# Minibinder substitutions against a Pseudoalteromonas rhodanese domain-containing protein

Target sequence (possibly one domain of the protein): MLTSPQDILKTVRPNQRCISAQQAKAEIATNQGLLIDVREPQEHQEKAAPGAMNIPRGVLEFQLPNLEKDPSRPLYLHCAAGGRAVFAAEQLTRIGYQNVSVITCKAEEVCQVFA

Starting minibinder, 69 residues: SFNPLAMMNAMMRLQIILMEGSGGPVAAREVRRLIRRARRLIKKIKNPDQKAFRQQRLAELIEEFEAEQ

Structure prediction before any mutation:
Amino acid sequence: MLTSPQDILKTVRPNQRCISAQQAKAEIATNQGLLIDVREPQEHQEKAAPGAMNIPRGVLEFQLPNLEKDPSRPLYLHCAAGGRAVFAAEQLTRIGYQNVSVITCKAEEVCQVFA
Amino acid sequence: SFNPLAMMNAMMRLQIILMEGSGGPVAAREVRRLIRRARRLIKKIKNPDQKAFRQQRLAELIEEFEAEQ
Repeated sequence: MLTSPQDILKTVRPNQRCISAQQAKAEIATNQGLLIDVREPQEHQEKAAPGAMNIPRGVLEFQLPNLEKDPSRPLYLHCAAGGRAVFAAEQLTRIGYQNVSVITCKAEEVCQVFA
Repeated sequence: SFNPLAMMNAMMRLQIILMEGSGGPVAAREVRRLIRRARRLIKKIKNPDQKAFRQQRLAELIEEFEAEQ
């Protein structure tokens, strides 16, 4: 029997630091954290938040450690609707990143807030 | 130094035990052990926003545990 993504999220999401796009923008303004869009490149190309780095979830754990070697760097992940970003945050935590937050807003709102 | 994987494992394990509704002295002892471990790990968090989040989440789980006793 396969476990649904929704069932997995019931245990993972409450233990991820989930914040609004507005809060993420305010924090990044003071801590210079990275805004990371884990959507596919075509989604980012169609509409992206200014300053967001696009690293698709499927390659995130292979690419981000080459780009950001400081485990304390504040990281702010978003996707289209929040699910992909929650799974991505779990993987970055396993790698050793100490300051990962998930933006739960839909990508449209993330784009509007960071405009 | 703060170990984020250890923190994640402790918090997820704690939540899973509470969701399963496993009562009894063995489950309760494991829950109390995990709470102590989580408190130690939280003390090592340097970033205040991450620390506050983990403190609040742990407080919610403790409240849930105490309501089940």

The site on this rhodanese domain-containing protein was largely polar and centred on two stretches, Lys10 to Arg17 and Glu90 to Ser101. The binder's helix 1 ran from target Gly96 and Gln98, past Glu90 and Thr93, to Thr11. Its helix 3 lay over the target's Pro14 to Arg17 loop and reached Asn99, Val100 and Ser101. All structures and binding outcomes here were computed rather than measured.

## Step 1: F2Y+P4A+Q50K

Carrying F2Y+P4A+Q50K, the binder was predicted to bind far more weakly than the starting design, which remained the running best. Binder Phe2 had rested on target Gln98, and Pro4 on Gly96 and Gln98. Binder Gln50 had hydrogen-bonded to target Asn99, Ser101 and the Val100 backbone. The variant could not be placed reliably, and the loss could not be assigned to any one substitution.

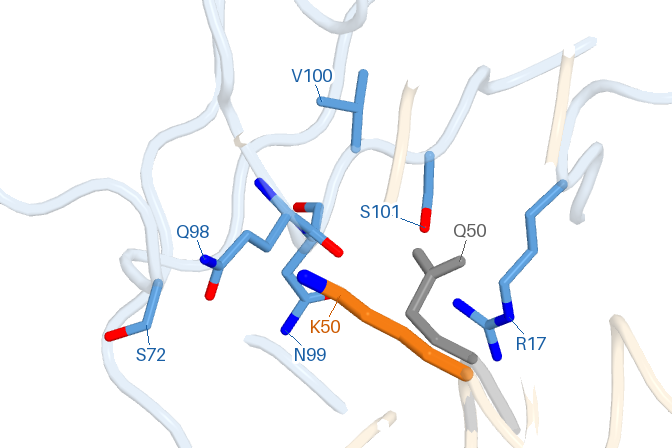
Q50K overlaid on the earlier pose, with the old side chain gray, the new one orange, and target residues including Asn99, Val100 and Ser101 blue. In every panel, a dashed line is a polar contact in that particular model; the text goes by what most predictions agree on, which may be fewer bonds.

## Step 2: M8Q

M8Q was expected to leave binding about as it was, and was not kept. In helix 1, binder Met8 had lain against target Glu90 and Thr93. Glutamine preserved both contacts and added a hydrogen bond to target Gln16, which may only have repaid the cost of taking the amide out of water.

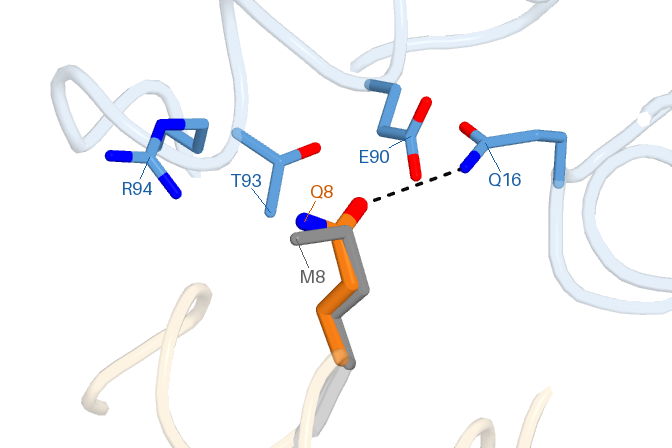
M8Q beside target Gln16, Glu90, Thr93 and Arg94.

## Step 3: Q15T

In a word, the prediction for Q15T was better, and by a wide margin, making this the running best. Binder Gln15, in helix 1, had touched target Thr11 and Pro14 and hydrogen-bonded to Asn15 and the Lys10 backbone. Threonine kept only the Thr11 contact and the Asn15 bond, but binder Met11, Ile16 and Met19 gained contacts with target Asn15, Thr11 and Lys10, respectively. The shorter side chain probably let the helix settle closer while still offering a polar group.

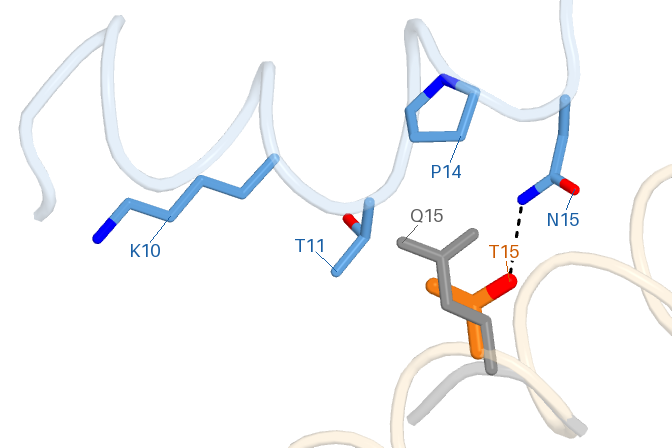
Q15T with target Lys10, Thr11, Pro14 and Asn15.

## Step 4: F53Y

With F53Y, the design was modelled as a far weaker binder than the running best and was set aside. Binder Phe53, in helix 3, had lain across target Asn15, Gln16 and Arg17. Tyrosine gave no dependable pose, perhaps because the fit against this loop left no room or partner for its hydroxyl.

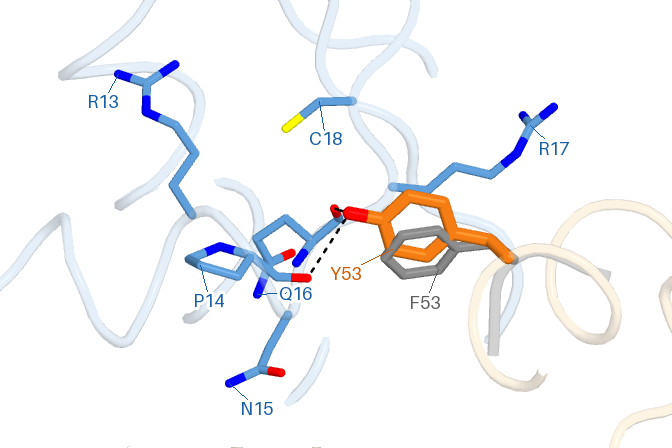
F53Y with the target stretch from Arg13 to Cys18.

## Step 5: M8V+Q50M+R54I

M8V+Q50M+R54I was expected to weaken binding greatly and was dropped. In helix 3, binder Gln50 had hydrogen-bonded to target Asn99, Val100 and Ser101, and Arg54 to the target's Asn15 backbone. Methionine and isoleucine side chains cannot donate such bonds, and valine has less reach than Met8 had toward target Glu90 and Thr93. No trustworthy complex emerged, and any of these changes could have contributed.

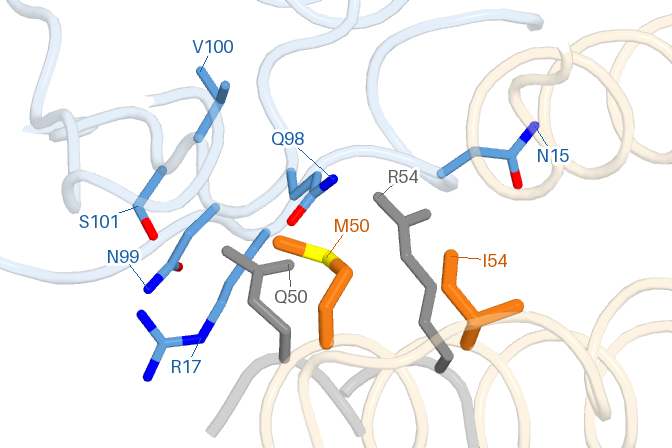
Q50M and R54I near target Asn15, Arg17, Asn99, Val100 and Ser101.

## Step 6: T15Y

The one-word forecast for T15Y was worse, and greatly so; threonine stayed. Tyrosine still touched target Thr11 but lost the hydrogen bond to target Asn15. Binder Met19 also left target Lys10, and a new backbone hydrogen bond between binder Phe2 and target Gln98 did not compensate. Together with step 3, this suggested that position 15 suited a small polar side chain.

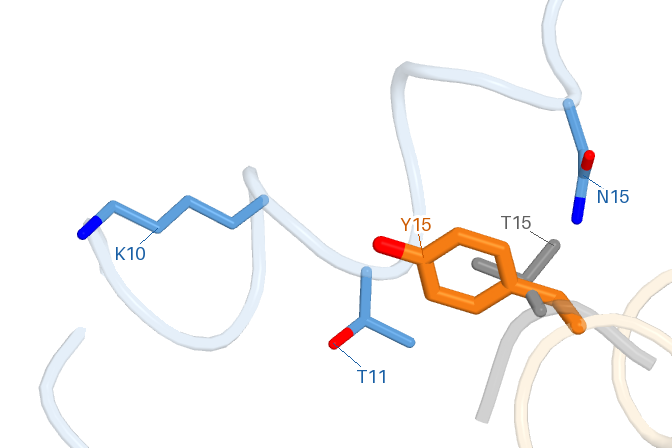
T15Y beside target Lys10, Thr11 and Asn15.

## Step 7: R57N

Carrying R57N, the binder was predicted to be much weaker than the running best, so arginine was retained. From helix 3, Arg57 had leaned on target Pro14 and hydrogen-bonded to its backbone and to target Asn15. The variant had no reliable pose; asparagine, though polar, was probably too short to bridge that gap.

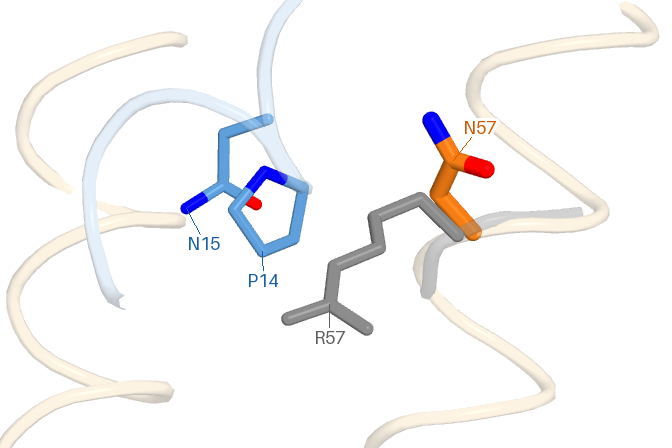
R57N overlaid on the earlier pose, with target Pro14 and Asn15.

## Step 8: M8E

M8E was expected to make little difference to binding and was not adopted. Glutamate kept the contact with target Thr93 and hydrogen-bonded to target Gln16, while binder Gln50 picked up a contact with target Arg17. The new negative charge sat close to target Glu90, however, and repulsion may have offset any gain.

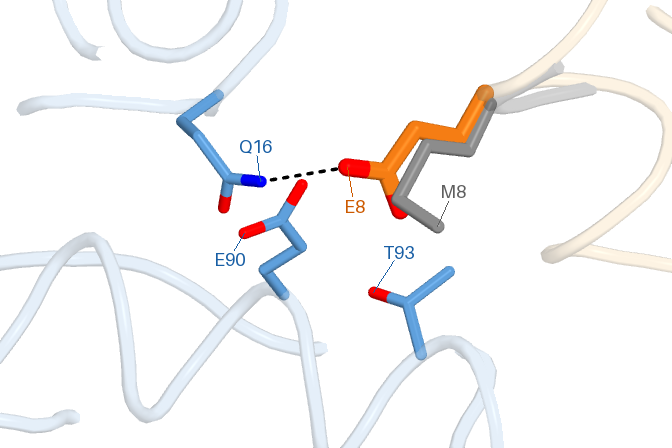
M8E with target Gln16, Glu90 and Thr93.

## Step 9: F2Y

Summed up in a word, the computed outcome of F2Y was better, and it became the running best. In the binder's N-terminal loop, either ring rested on target Gln98, so the contacts did not explain the gain. A more polar side chain may have suited this spot. The result also pointed toward P4A, Q50K or the combination as the trouble in step 1.

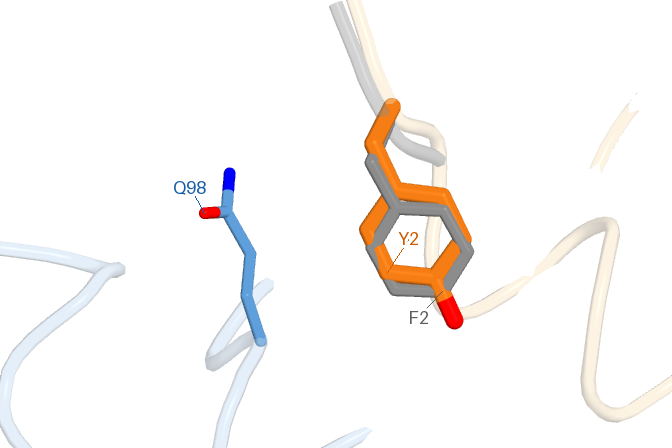
F2Y beside target Gln98.

## Step 10: F53I

With F53I, predicted binding fell far below that of the running best, and the variant was discarded. The ring of binder Phe53 had covered target Asn15, Gln16 and Arg17, whereas isoleucine yielded no credible placement. A branched aliphatic group apparently could not replace a broad, flat face, despite being hydrophobic too.

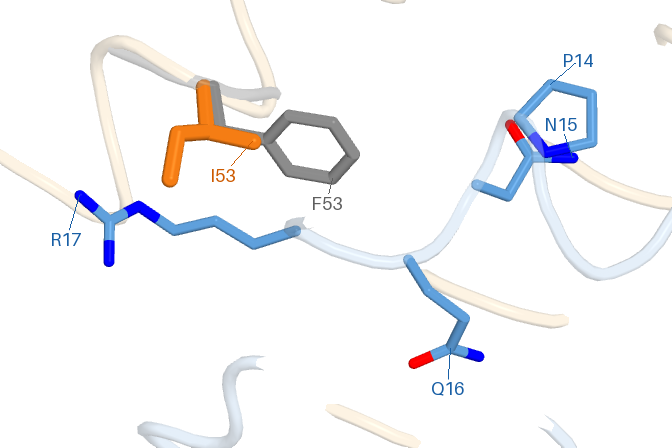
F53I overlaid on the earlier pose, with target Pro14 through Arg17.

## Step 11: Q50N

Q50N was expected to leave binding essentially unchanged, and glutamine stayed. Asparagine kept the hydrogen bond to target Asn99 and traded one with the target's Val100 backbone for one with the Gln98 backbone. Binder Asp49 lost its contact with target Arg17. The shorter amide seemed able to do similar work through a nearby partner.

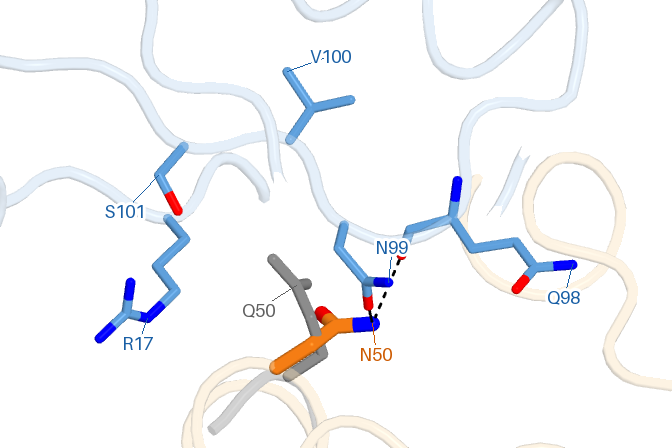
Q50N with target Arg17 and Gln98 through Ser101.

## Step 12: Y2N

In a word, the prediction for Y2N was neutral, so the running best kept tyrosine. Asparagine lay against target Gln98 as the ring had. Since it matched tyrosine, which had beaten phenylalanine, polarity probably mattered more here than aromaticity.

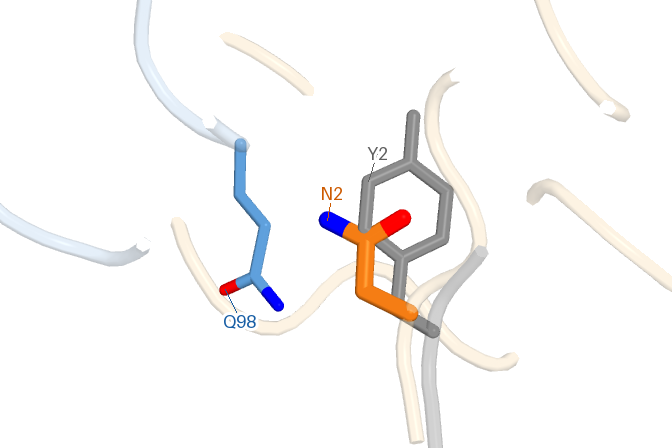
Y2N beside target Gln98.

## Step 13: D49Y

Carrying D49Y, the design was computed to bind far more weakly than the running best, which stood. Binder Asp49, in helix 3, had touched target Arg17 and sat near the like charge of target Glu27. Tyrosine removed that charge pairing and kept the Arg17 contact, but the binder shifted. Its Tyr2 left target Gln98, and its Pro4 left Gly96 and Tyr97. Instead, binder Asn3 hydrogen-bonded to the target backbone at Thr93 and Arg94, and binder Leu5 met Gln98. This rearrangement may have cost more than the relief of repulsion gained.

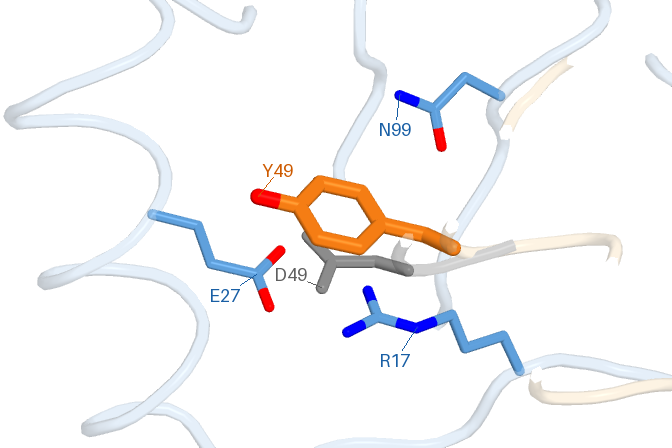
D49Y with target Arg17, Glu27 and Asn99.

## Step 14: M11R+M12H+M19D

M11R+M12H+M19D was expected to weaken binding sharply and was not carried forward. Along helix 1, binder Met11 and Met12 had pressed against target Asn15, and Met19 against target Lys10 and Thr11. No reliable pose remained. Polar or charged replacements probably disrupted this flexible, nonpolar surface, though their separate effects were unknown.

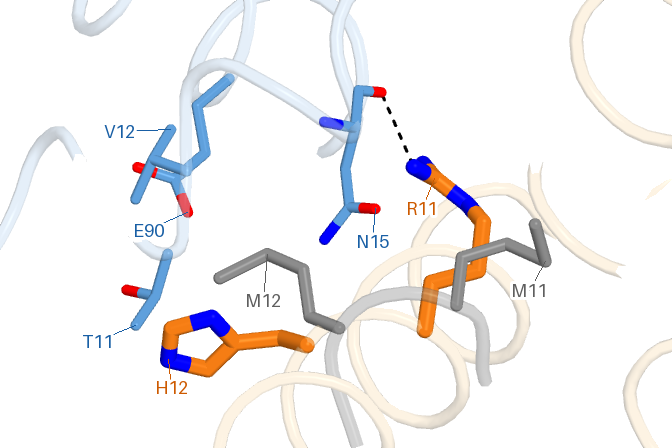
M12H and M11R near target Thr11, Val12, Asn15 and Glu90.

## Step 15: P4E

The one-word forecast for P4E was worse, by a large margin, and proline stayed. At the start of helix 1, binder Pro4 had nestled against target Gly96, Tyr97 and Gln98. The glutamate variant could not be positioned with confidence. Proline's compact ring may both have fitted this loop and steadied the start of the helix.

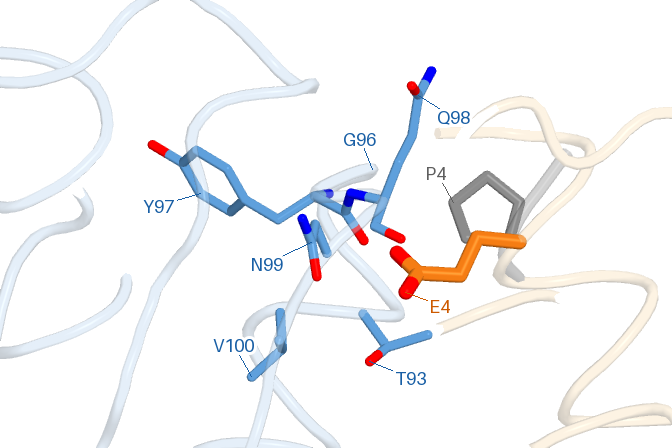
P4E overlaid on the earlier pose, with target Thr93 and Gly96 through Val100.

## Step 16: M8H+G24S+D49Y

Carrying M8H+G24S+D49Y, the binder was predicted to be stronger than the running best and replaced it. Binder His8 kept methionine's contacts with target Glu90 and Thr93 and added a hydrogen bond to Glu90. Binder Tyr49 lay against target Arg17 and Glu27, where aspartate had brought a like charge near the latter. Binder position 24, in a loop, made no lasting target contact before or after, and Met19 lost its contact with target Lys10.

The gain could not be credited to one substitution. Since D49Y alone had fared much worse, its effect seemed to depend on the accompanying changes.

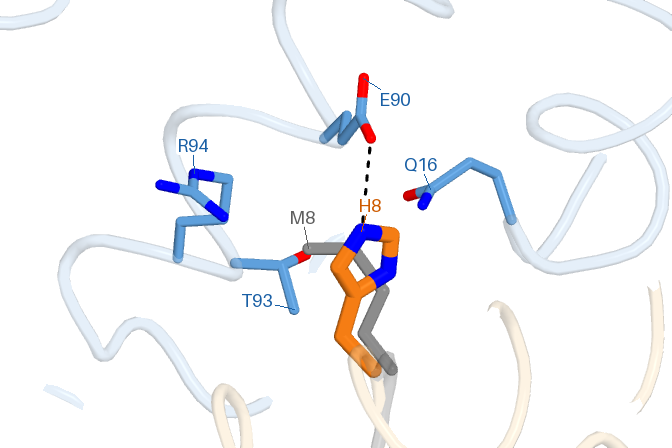
M8H with target Gln16, Glu90, Thr93 and Arg94.

## Step 17: F53T

F53T was expected to weaken binding severely, so phenylalanine was kept. Threonine reached target Arg17 but no longer Asn15 or Gln16. Binder Met11 replaced Met12 against target Asn15, and binder Gln50 gained a contact with target Arg17 while losing its hydrogen bond to Ser101. The small side chain probably left too much of the loop uncovered.

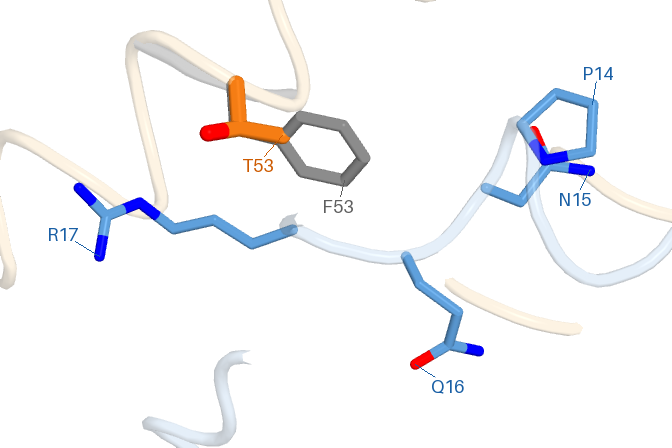
F53T with target Pro14, Asn15, Gln16 and Arg17.

## The overall best design

The best design came from step 16 and carried F2Y+M8H+Q15T+G24S+D49Y. It was predicted to bind far better than the start, and its interface was modelled with confidence.

Final sequence: SYNPLAMHNAMMRLTIILMEGSGSPVAAREVRRLIRRARRLIKKIKNPYQKAFRQQRLAELIEEFEAEQ

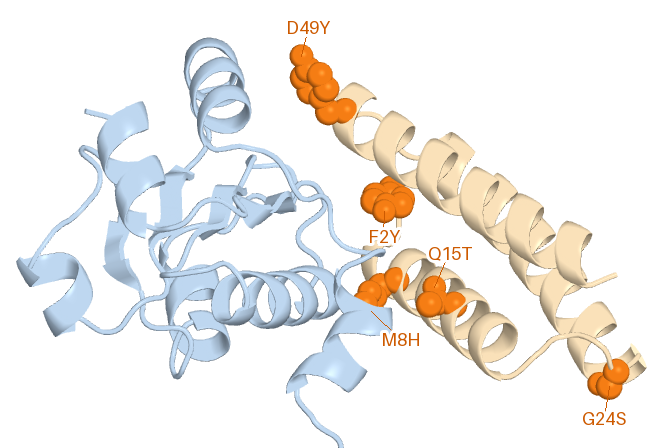
The whole final complex, with the target pale blue, the binder pale orange and the side chains that differ from the start as orange spheres.

## What this target wants from a binder

The predictions favored a close fit around target Asn15 and its loop. On the binder, that meant a small hydrogen-bonding threonine at 15, phenylalanine at 53 and a long arginine at 57. Binder Arg54 bonded to the loop's backbone, and Met12 and Met19 lay against the neighbouring target helix, although these were changed only in combinations.

Along the target's Glu90 to Ser101 stretch, the predictions favored proline at binder position 4, a polar group such as tyrosine or asparagine at 2, and an amide of either length at 50. Position 8 tolerated methionine, glutamine and glutamate. His8 and Tyr49 were favored as a set with Ser24.

The predictions argued against tyrosine, isoleucine or threonine at 53, a bulky residue at 15, a shortened side chain at 57, glutamate at 4 and D49Y on its own. They also disfavored the combinations that made helix 3's hydrogen-bonding residues nonpolar or helix 1's contacting methionines polar and charged.